Designing an antibody Fv against an archaeal MoaD/ThiS family protein

The target was a MoaD/ThiS family protein from Archaea: MHIEVLCFGPLAEALGWRNRQVILPDAARIIDLVSQLGIEVWNTAGLAFAINGEMATSDSILTEGMEVALLPPLSGG

The starting Fv, with heavy (H:) and light (L:) chains each numbered sequentially, was: VH: QVQLQQSGPGLVKPSQTLSLTCAISGDSISRSASLWNWIRQSPSRGLEWLGRIFLVGIPYNDYALSVKSRITINPDTSKNQFSLQLNSVTPEDTAVYYCARERFGPSSGLDIWGQGTLVTVSS VL: DIQMTQSPSSLSASVGDRVTITCRASQTDDDYFAWYQQKPGKAPKLLIYAASKLQSGVPSRFSGSGSGTDFTLTISSLQPEDFATYYCQQLDFPFTFGQGTKVEIK

Structure prediction before any mutation:
Amino acid sequence: MHIEVLCFGPLAEALGWRNRQVILPDAARIIDLVSQLGIEVWNTAGLAFAINGEMATSDSILTEGMEVALLPPLSGG
Amino acid sequence: QVQLQQSGPGLVKPSQTLSLTCAISGDSISRSASLWNWIRQSPSRGLEWLGRIFLVGIPYNDYALSVKSRITINPDTSKNQFSLQLNSVTPEDTAVYYCARERFGPSSGLDIWGQGTLVTVSS
Amino acid sequence: DIQMTQSPSSLSASVGDRVTITCRASQTDDDYFAWYQQKPGKAPKLLIYAASKLQSGVPSRFSGSGSGTDFTLTISSLQPEDFATYYCQQLDFPFTFGQGTKVEIK
């Protein structure tokens, strides 16, 4: 399935992209996206998630064409 | 139907802070499918993206590397507005400044723009 | 680092002509490429998103094509109201615009 992924701030800087389409197996969850992108360290550091503009969790199920935002912890805030 | 109305001073002295506000009508700043952007345009640099804000419970920001150390974008949900602050300005920051709405996802693009504010940085 | 080259920088054409503007970008996802029209004293207006999809309210004489690094905006039959400057934009990373193409009517 195809997922649209949006990255912010230091995560986007580390990955080298802000927007990208990612292909995942059917019935994948956000944690599977995290694993495929190799960003597990960010998840343990408090990465937040949104699906289609609404807050989600790492165990949320993904479906074709969903828009996932990867939101790193805010510093100084 | 959706409109972005900009406000703020058009003249700023060097080393001061440039401050602009973008008021949203016909849409909400907390609309989950939208990101809110600032862009500027000058003869020497053309169109230049400065940053964006995504409000999902709390604000998440994304800034252009060229201005990251000097820029702040804040929401004001009670007024349905978002702001730009650019610190320590120089004459090179003279430009027309625009706010714009960005659609989230594969239809991504800046589909609604404010009217523009010419900001001159001069003594 | 990232180079986005828009060609030509200006052109003159007659009403009814087919106009082609090109943009060379860094490798990008087609979903994150856009074209804008800007008339003097006005904000840019979105024409094309996702490289080839027409924004609501934009005349069908405008079309976009391309993928990867090479993108094209075409005006199939130039009209007097199409006198403007056109910009491409890459929205994946970095967020960059082309330098613009000014279209002048003969």
């Amino acid at each position: 399935m195809h997922i649209e992924v949006l990255c912010f701030g230091p995560l986007a800087e580390a990955l080298g992209w802000r927007n990208r389409q990612v292909i995942l197996p059917d019935a994948a969850r956000i944690i599977d996206l995290v694993s495929q992108l190799g960003i597990e360290v960010w998840n343990t550091a408090g990465l937040a998630f949104a699906i289609n503009g609404e807050m989600a969790t790492s165990d949320s199920i993904l479906t074709e064409g969903m828009e996932v935002a990867l939101l790193p912890p805010l510093s100084g805030g | 139907q959706v409109q972005l109305q900009q406000s703020g001073p058009g003249l700023v002295k060097p080393s001061q802070t440039l401050s602009l506000t973008c008021a949203i009508s016909g849409d909400s700043i907390s609309r989950s499918a939208s990101l809110w952007n600032w862009i500027r345009q000058s003869p020497s640099r053309g169109l230049e993206w400065l940053g964006r804000i995504f409000l999902v419970g709390i604000p998440y920001n994304d800034y252009a590397l060229s201005v990251k150390s000097r820029i702040t974008i804040n929401p004001d949900t009670s007024k349905n507005q978002f702001s730009l602050q650019l610190n320590s300005v120089t004459p090179e920051d003279t430009a027309v400044y625009y706010c714009a709405r960005e659609r989230f996802g594969p239809s991504s693009g800046l589909d609604i723009w404010g009217q523009g504010t010419l900001v001159t940085v001069s003594s | 680092d990232i180079q986005m080259t828009q060609s030509p920088s200006s052109l003159s054409a007659s009403v009814g002509d087919r106009v082609t503007i090109t943009c060379r970008a860094s490798q990008t996802d087609d979903d994150y490429f856009a074209w804008y029209q800007q008339k003097p004293g006005k904000a840019p207006k979105l024409l094309i998103y996702a490289a080839s999809k027409l924004q609501s309210g934009v005349p069908s004489r405008f079309s976009g094509s391309g993928s990867g690094t090479d993108f094209t905006l075409t005006i199939s039959s130039l009209q007097p109201e199409d006198f403007a400057t056109y910009y491409c934009q890459q929205l994946d990373f970095p967020f960059t615009f082309g330098q613009g193409t000014k279209v002048e009517i003969k």

All structures and effects on binding described here were computed rather than measured.

The first trial put leucine in place of H:Phe54, methionine in place of H:Phe104 and threonine in place of L:Phe93. It was computed to be strongly unfavorable. On the target, H:Phe54 had covered Phe8, Ala69 and Leu71, H:Phe104 had met Leu6 and Glu67, and L:Phe93 had lain against Gly16, Trp17 and Arg18. The variant could not be placed reliably. Lost aromatic packing was a plausible cause, but no single swap could be blamed.

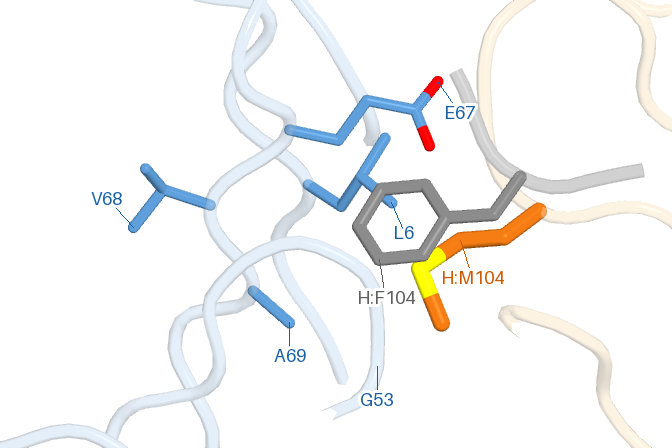
Methionine (orange) in place of H:Phe104 (gray), with target residues in blue, including Leu6, Glu67 and Ala69. In every panel, a dashed line is a polar contact in that particular model; the text counts only contacts that most of the models share.

Trial 2, glutamate in place of L:Phe93 alone, was also computed to be strongly unfavorable. Again no dependable binding geometry emerged. A charged carboxylate probably could not replace the ring's broad contact with the target's Gly16, Trp17 and Arg18, even beside a positive arginine. The starting design was retained.

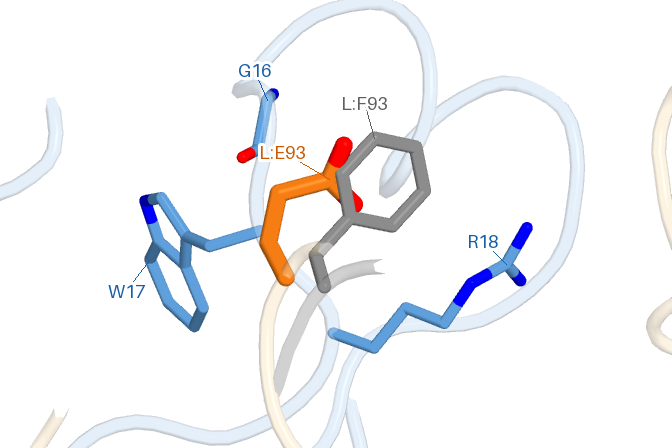
Glutamate in place of L:Phe93, overlaid on the earlier pose beside the target's Gly16, Trp17 and Arg18.

Trial 3 introduced histidine in place of H:Ala33 and glycine in place of L:Pro94. The pair was computed to be favorable and became the best design so far. Neither old residue had touched the target consistently, and the new ones only grazed its Asn52 and Arg18, respectively. Such faint contacts explained little, although glycine may have relaxed the loop carrying L:Phe93.

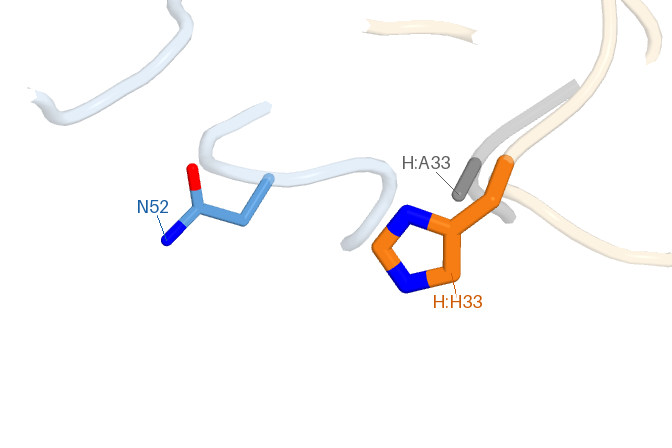
Histidine in place of H:Ala33, near the target's Asn52.

With arginine in place of H:Ser32 and phenylalanine in place of L:Tyr32, trial 4 was computed to be about neutral. Arginine kept serine's contact with the target's Gly53, reached Asn52 and formed a salt bridge to Glu54. Phenylalanine still met the target's Asn19 and Arg20 but lost tyrosine's hydrogen bond and packing with Glu4. Gain and loss may have cancelled, and neither swap was kept.

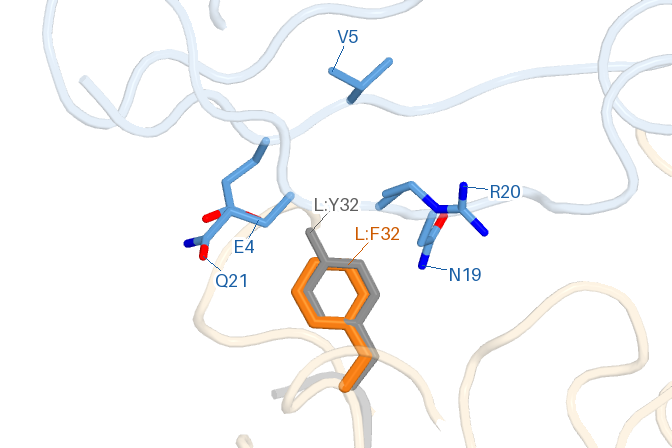
Phenylalanine in place of L:Tyr32, with the target's Glu4, Asn19 and Arg20.

Trial 5 combined histidine in place of H:Ser32, arginine in place of H:Glu102 and histidine in place of H:Phe104. It was computed to be favorable, and all three were carried forward. H:Arg102 formed a salt bridge with the target's Glu67, whereas glutamate had only brushed Asn19. H:His32 added a hydrogen bond to the target's Glu54, and the H:Gly105 backbone gained one to Glu67. H:His104 gave up packing against the target's Leu6 and Ala69 and only skimmed Glu67. Better pairing with these acidic residues plausibly outweighed that loss.

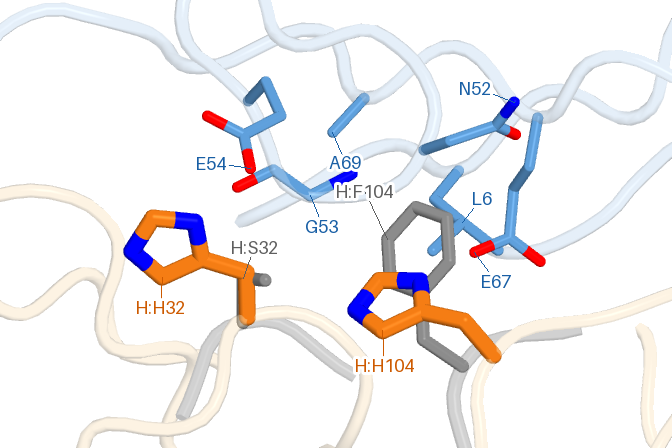
Histidines in place of H:Phe104 and H:Ser32, with the target's Leu6, Glu54 and Glu67.

In trial 6, phenylalanine in place of H:Leu35 and methionine in place of L:Tyr32 were computed to be unfavorable and were dropped. H:Phe35 met the target's Leu6 and Phe8, just as leucine had. Methionine retained only the target's Asn19, losing tyrosine's packing against Arg20 and its hydrogen bonds to the backbone of Arg20 and Gln21. This seemed the likelier cost, since methionine's side chain cannot donate such bonds.

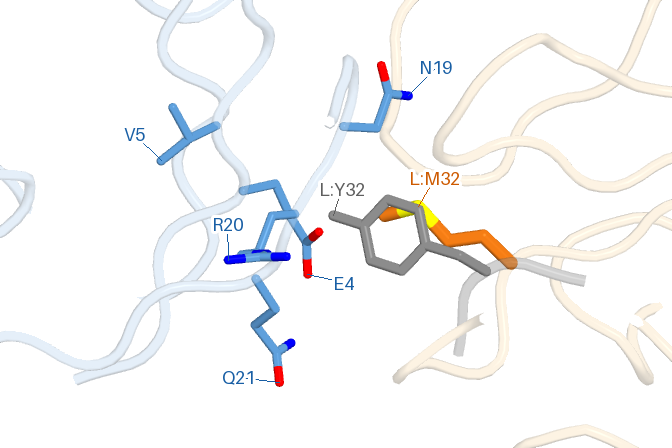
Methionine in place of L:Tyr32, beside the target's Asn19, Arg20 and Gln21.

Trial 7 brought tryptophan in place of H:Val56, methionine in place of H:Gly105 and tyrosine in place of L:Asp29. The set was computed to be strongly unfavorable. Tryptophan kept the target's Met55 but lost Glu54, methionine lost glycine's backbone hydrogen bond to Glu67, and tyrosine made no lasting contact. Despite some gains elsewhere, unchanged binder residues lost packing against the target's Leu6, Asn52 and Ala69, suggesting that the added bulk shifted the loops.

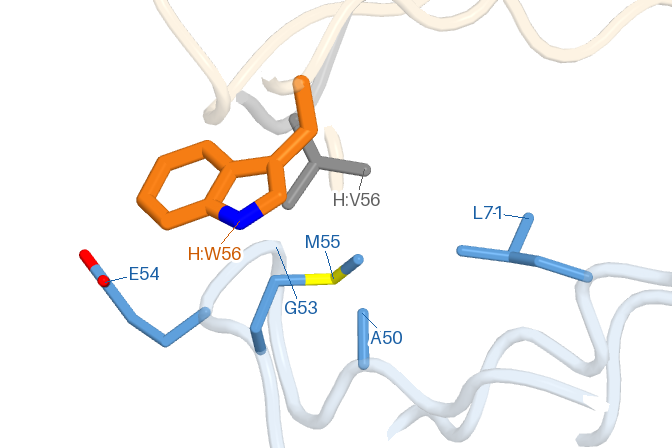
Tryptophan in place of H:Val56, near the target's Glu54 and Met55.

Tyrosine in place of H:Val56 and isoleucine in place of H:Gly105 made up trial 8, which was likewise computed to be strongly unfavorable. Tyrosine preserved valine's contacts and added a hydrogen bond to the backbone of the target's Met55. Isoleucine met the target's Asn52, but the backbone bond to Glu67 vanished again, along with packing elsewhere. H:105 may have needed glycine's small size or flexibility, though neither trial isolated it. The trial 5 design remained the best so far.

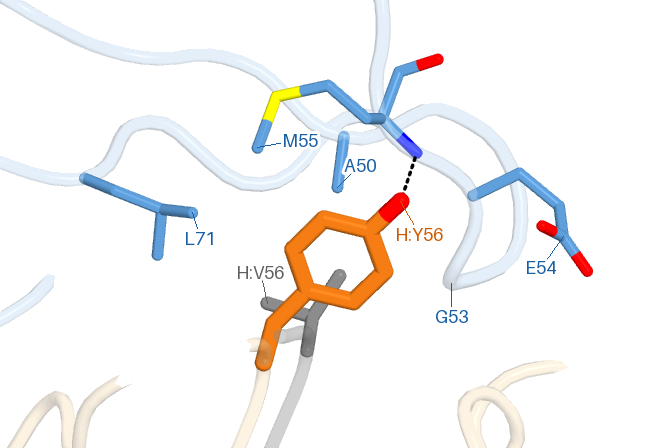
Tyrosine in place of H:Val56, near the target's Glu54 and Met55.

Trial 9, alanine in place of H:Pro106, was computed to be favorable and was kept. Proline had simply rested against the target's Glu4. Alanine packed against Glu4 and Asn19, and its backbone formed hydrogen bonds with both and with Glu67. Proline lacks an amide hydrogen and restricts backbone shape, so replacing it probably supplied a donor and let the loop settle among these polar partners.

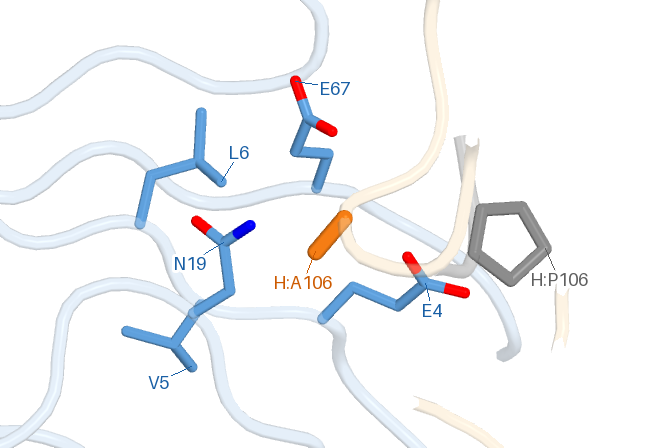
Alanine in place of H:Pro106, with the old binder overlaid on the new pose near the target's Glu4, Asn19 and Glu67.

For trial 10, arginine in place of L:Tyr32 and tyrosine in place of L:Phe95, the computed effect was strongly unfavorable. Arginine formed a salt bridge with the target's Glu4 but abandoned tyrosine's contacts along Asn19, Arg20 and Gln21. L:Tyr95 lost packing against the target's Arg18, and H:Ala106 separated from Asn19. The new charge pair apparently could not repay these losses.

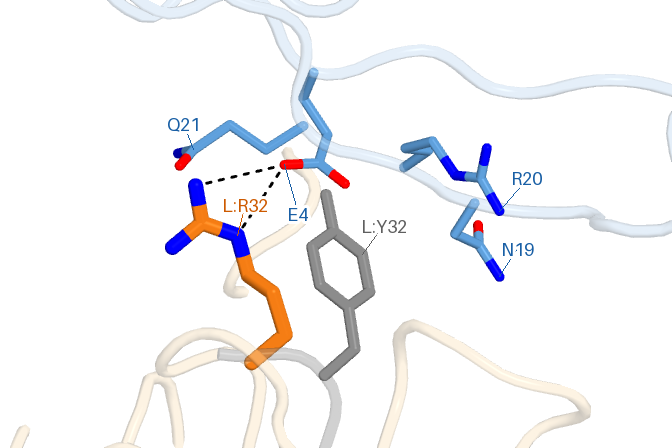
Arginine in place of L:Tyr32, with the target's Glu4, Asn19, Arg20 and Gln21.

Trial 11 used leucine in place of H:His33, lysine in place of H:Tyr60 and glutamate in place of L:Phe93, and was computed to be strongly unfavorable. No trustworthy complex was obtained. The swaps removed one ring from the target's Leu71 and Leu74 and another from Gly16, Trp17 and Arg18. Given trial 2, glutamate alone could have accounted for the outcome, leaving the other swaps unjudged.

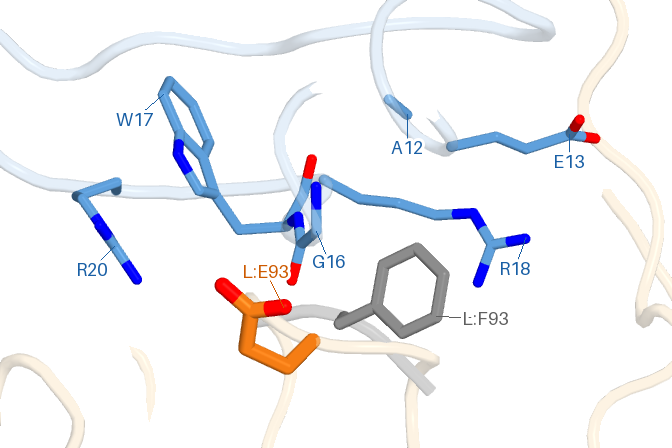
Glutamate in place of L:Phe93, superposed on the earlier pose by the target's Gly16, Trp17 and Arg18.

Trial 12 put methionine in place of H:His104, serine in place of L:Asp92 and tyrosine in place of L:Phe95. This was computed to be unfavorable, so the trial 9 design stood. Methionine exchanged the target's Asn52 for Leu6 while keeping Glu67, and both serine and tyrosine hydrogen bonded to Asn19. However, H:Ala106 lost its bonds to the target's Asn19 and Glu67. The added tyrosine hydroxyl may have disturbed that network.

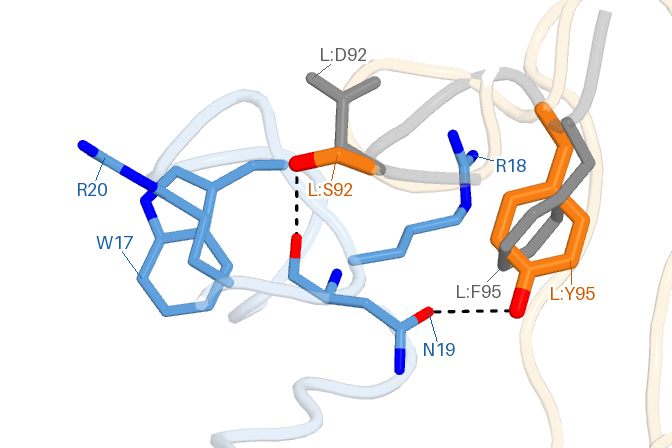
Serine in place of L:Asp92 and tyrosine in place of L:Phe95, beside the target's Arg18 and Asn19.

In trial 13, leucine in place of H:Phe54 together with serine in place of L:Asp92 was computed to be favorable, and both were adopted. Leucine kept only the target's Phe8, giving up Gly53, Ala69 and Leu71, while H:Val56 gained Ala50 and Gly53. Serine preserved the backbone pairing with the target's Arg18 and Asn19 and added a side-chain hydrogen bond to the Asn19 backbone. Either the repacking or the new bond could have helped.

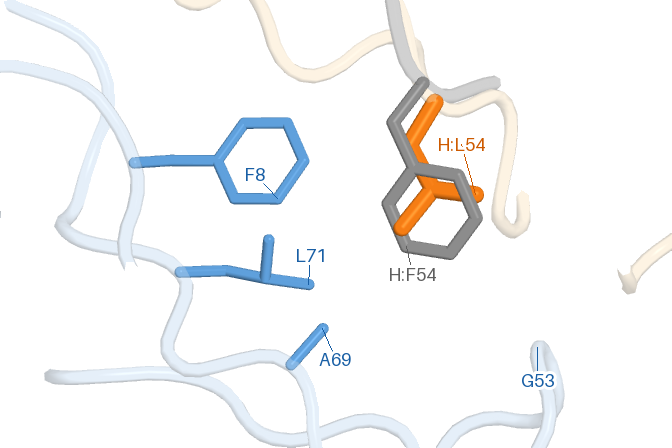
Leucine in place of H:Phe54, with the target's Phe8, Gly53, Ala69 and Leu71.

Trial 14 restored serine in place of H:His32, which was computed to make little difference and was not kept. Histidine's packing against the target's Gly53 and Glu54 disappeared, but neighboring H:His33 took over both contacts and probably compensated.

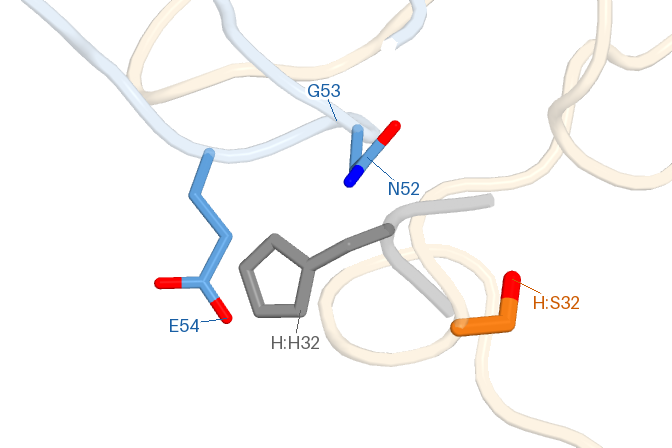
Serine in place of H:His32, near the target's Asn52, Gly53 and Glu54.

Trial 15 paired serine in place of H:His32 with glycine in place of H:Ser107. It too was computed to be about neutral and was set aside. H:His33 again covered the target's Gly53 and Glu54, and glycine, like serine, only grazed Glu4. H:Ala106 lost its hydrogen bonds to the target's Glu4 and Asn19, and the contacts did not clearly explain why this cost so little.

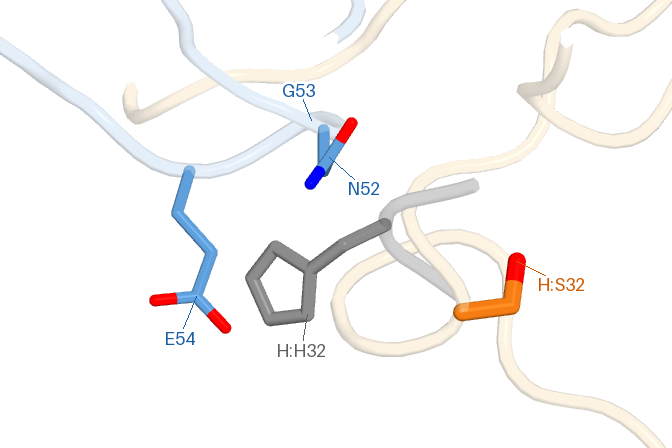
Serine in place of H:His32, shown with the target's Asn52, Gly53 and Glu54.

Serine in place of L:Asp30 and tyrosine in place of L:Phe95 were computed to be unfavorable in trial 16. Neither residue at L:30 engaged the target steadily. Tyrosine hydrogen bonded to the target's Asn19 but left Arg18, while H:Leu35 lost Leu6. As in every variant with L:Tyr95, H:Ala106 lost hold of the target's Asn19. The repetition implicated the hydroxyl, although this swap was never tested alone.

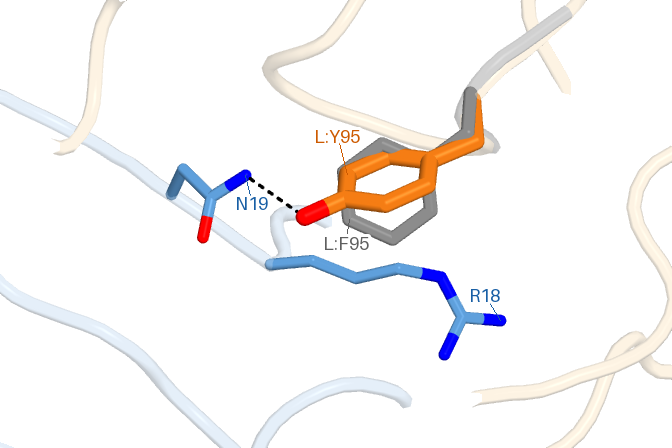
Tyrosine in place of L:Phe95, beside the target's Arg18 and Asn19.

The best design overall came from trial 13 and was computed to be far more favorable than the start, with a confidently modelled interface. It carried H:His32, H:His33, H:Leu54, H:Arg102, H:His104, H:Ala106, L:Ser92 and L:Gly94.

Its sequence was: VH: QVQLQQSGPGLVKPSQTLSLTCAISGDSISRHHSLWNWIRQSPSRGLEWLGRILLVGIPYNDYALSVKSRITINPDTSKNQFSLQLNSVTPEDTAVYYCARRRHGASSGLDIWGQGTLVTVSS VL: DIQMTQSPSSLSASVGDRVTITCRASQTDDDYFAWYQQKPGKAPKLLIYAASKLQSGVPSRFSGSGSGTDFTLTISSLQPEDFATYYCQQLSFGFTFGQGTKVEIK

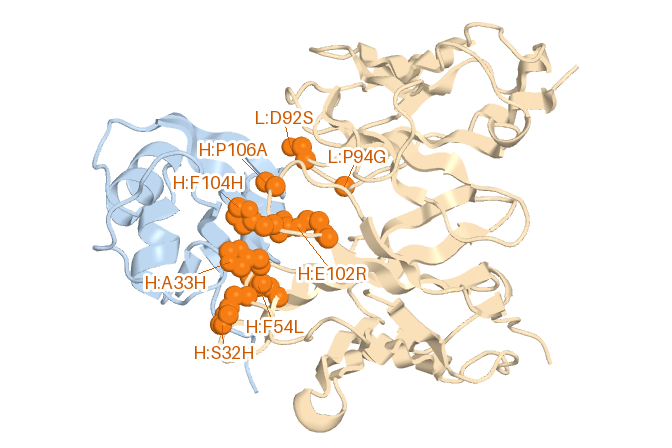
The whole final complex, with the target pale blue, the binder pale orange and side chains changed from the start as orange spheres.

The predictions favored a binder that lined the target's Gly16 to Gln21 stretch with rings and backbone hydrogen bonds, using tyrosine at L:32, phenylalanine at L:93 and L:95, and a small polar serine at L:92. Near the target's acidic Glu4 and Glu67, they favored a positive H:Arg102 and small residues with available backbone donors at H:105 and H:106, with H:Ala106 the only gain isolated to one swap.

The favored design also covered the target's Leu6, Phe8, Met55 and Leu71 with the hydrophobic side chains of H:Leu35, H:Leu54, H:Val56 and H:Tyr60. Framework salt bridges from H:Asp62 and H:Lys68 to the target's Arg18 and Glu13 persisted but were never tested, while H:32 tolerated serine or histidine. The predictions argued against glutamate at L:93 and, from combined swaps only, against losing the ring at L:32, adding a hydroxyl at L:95, or enlarging H:56 and H:105 together.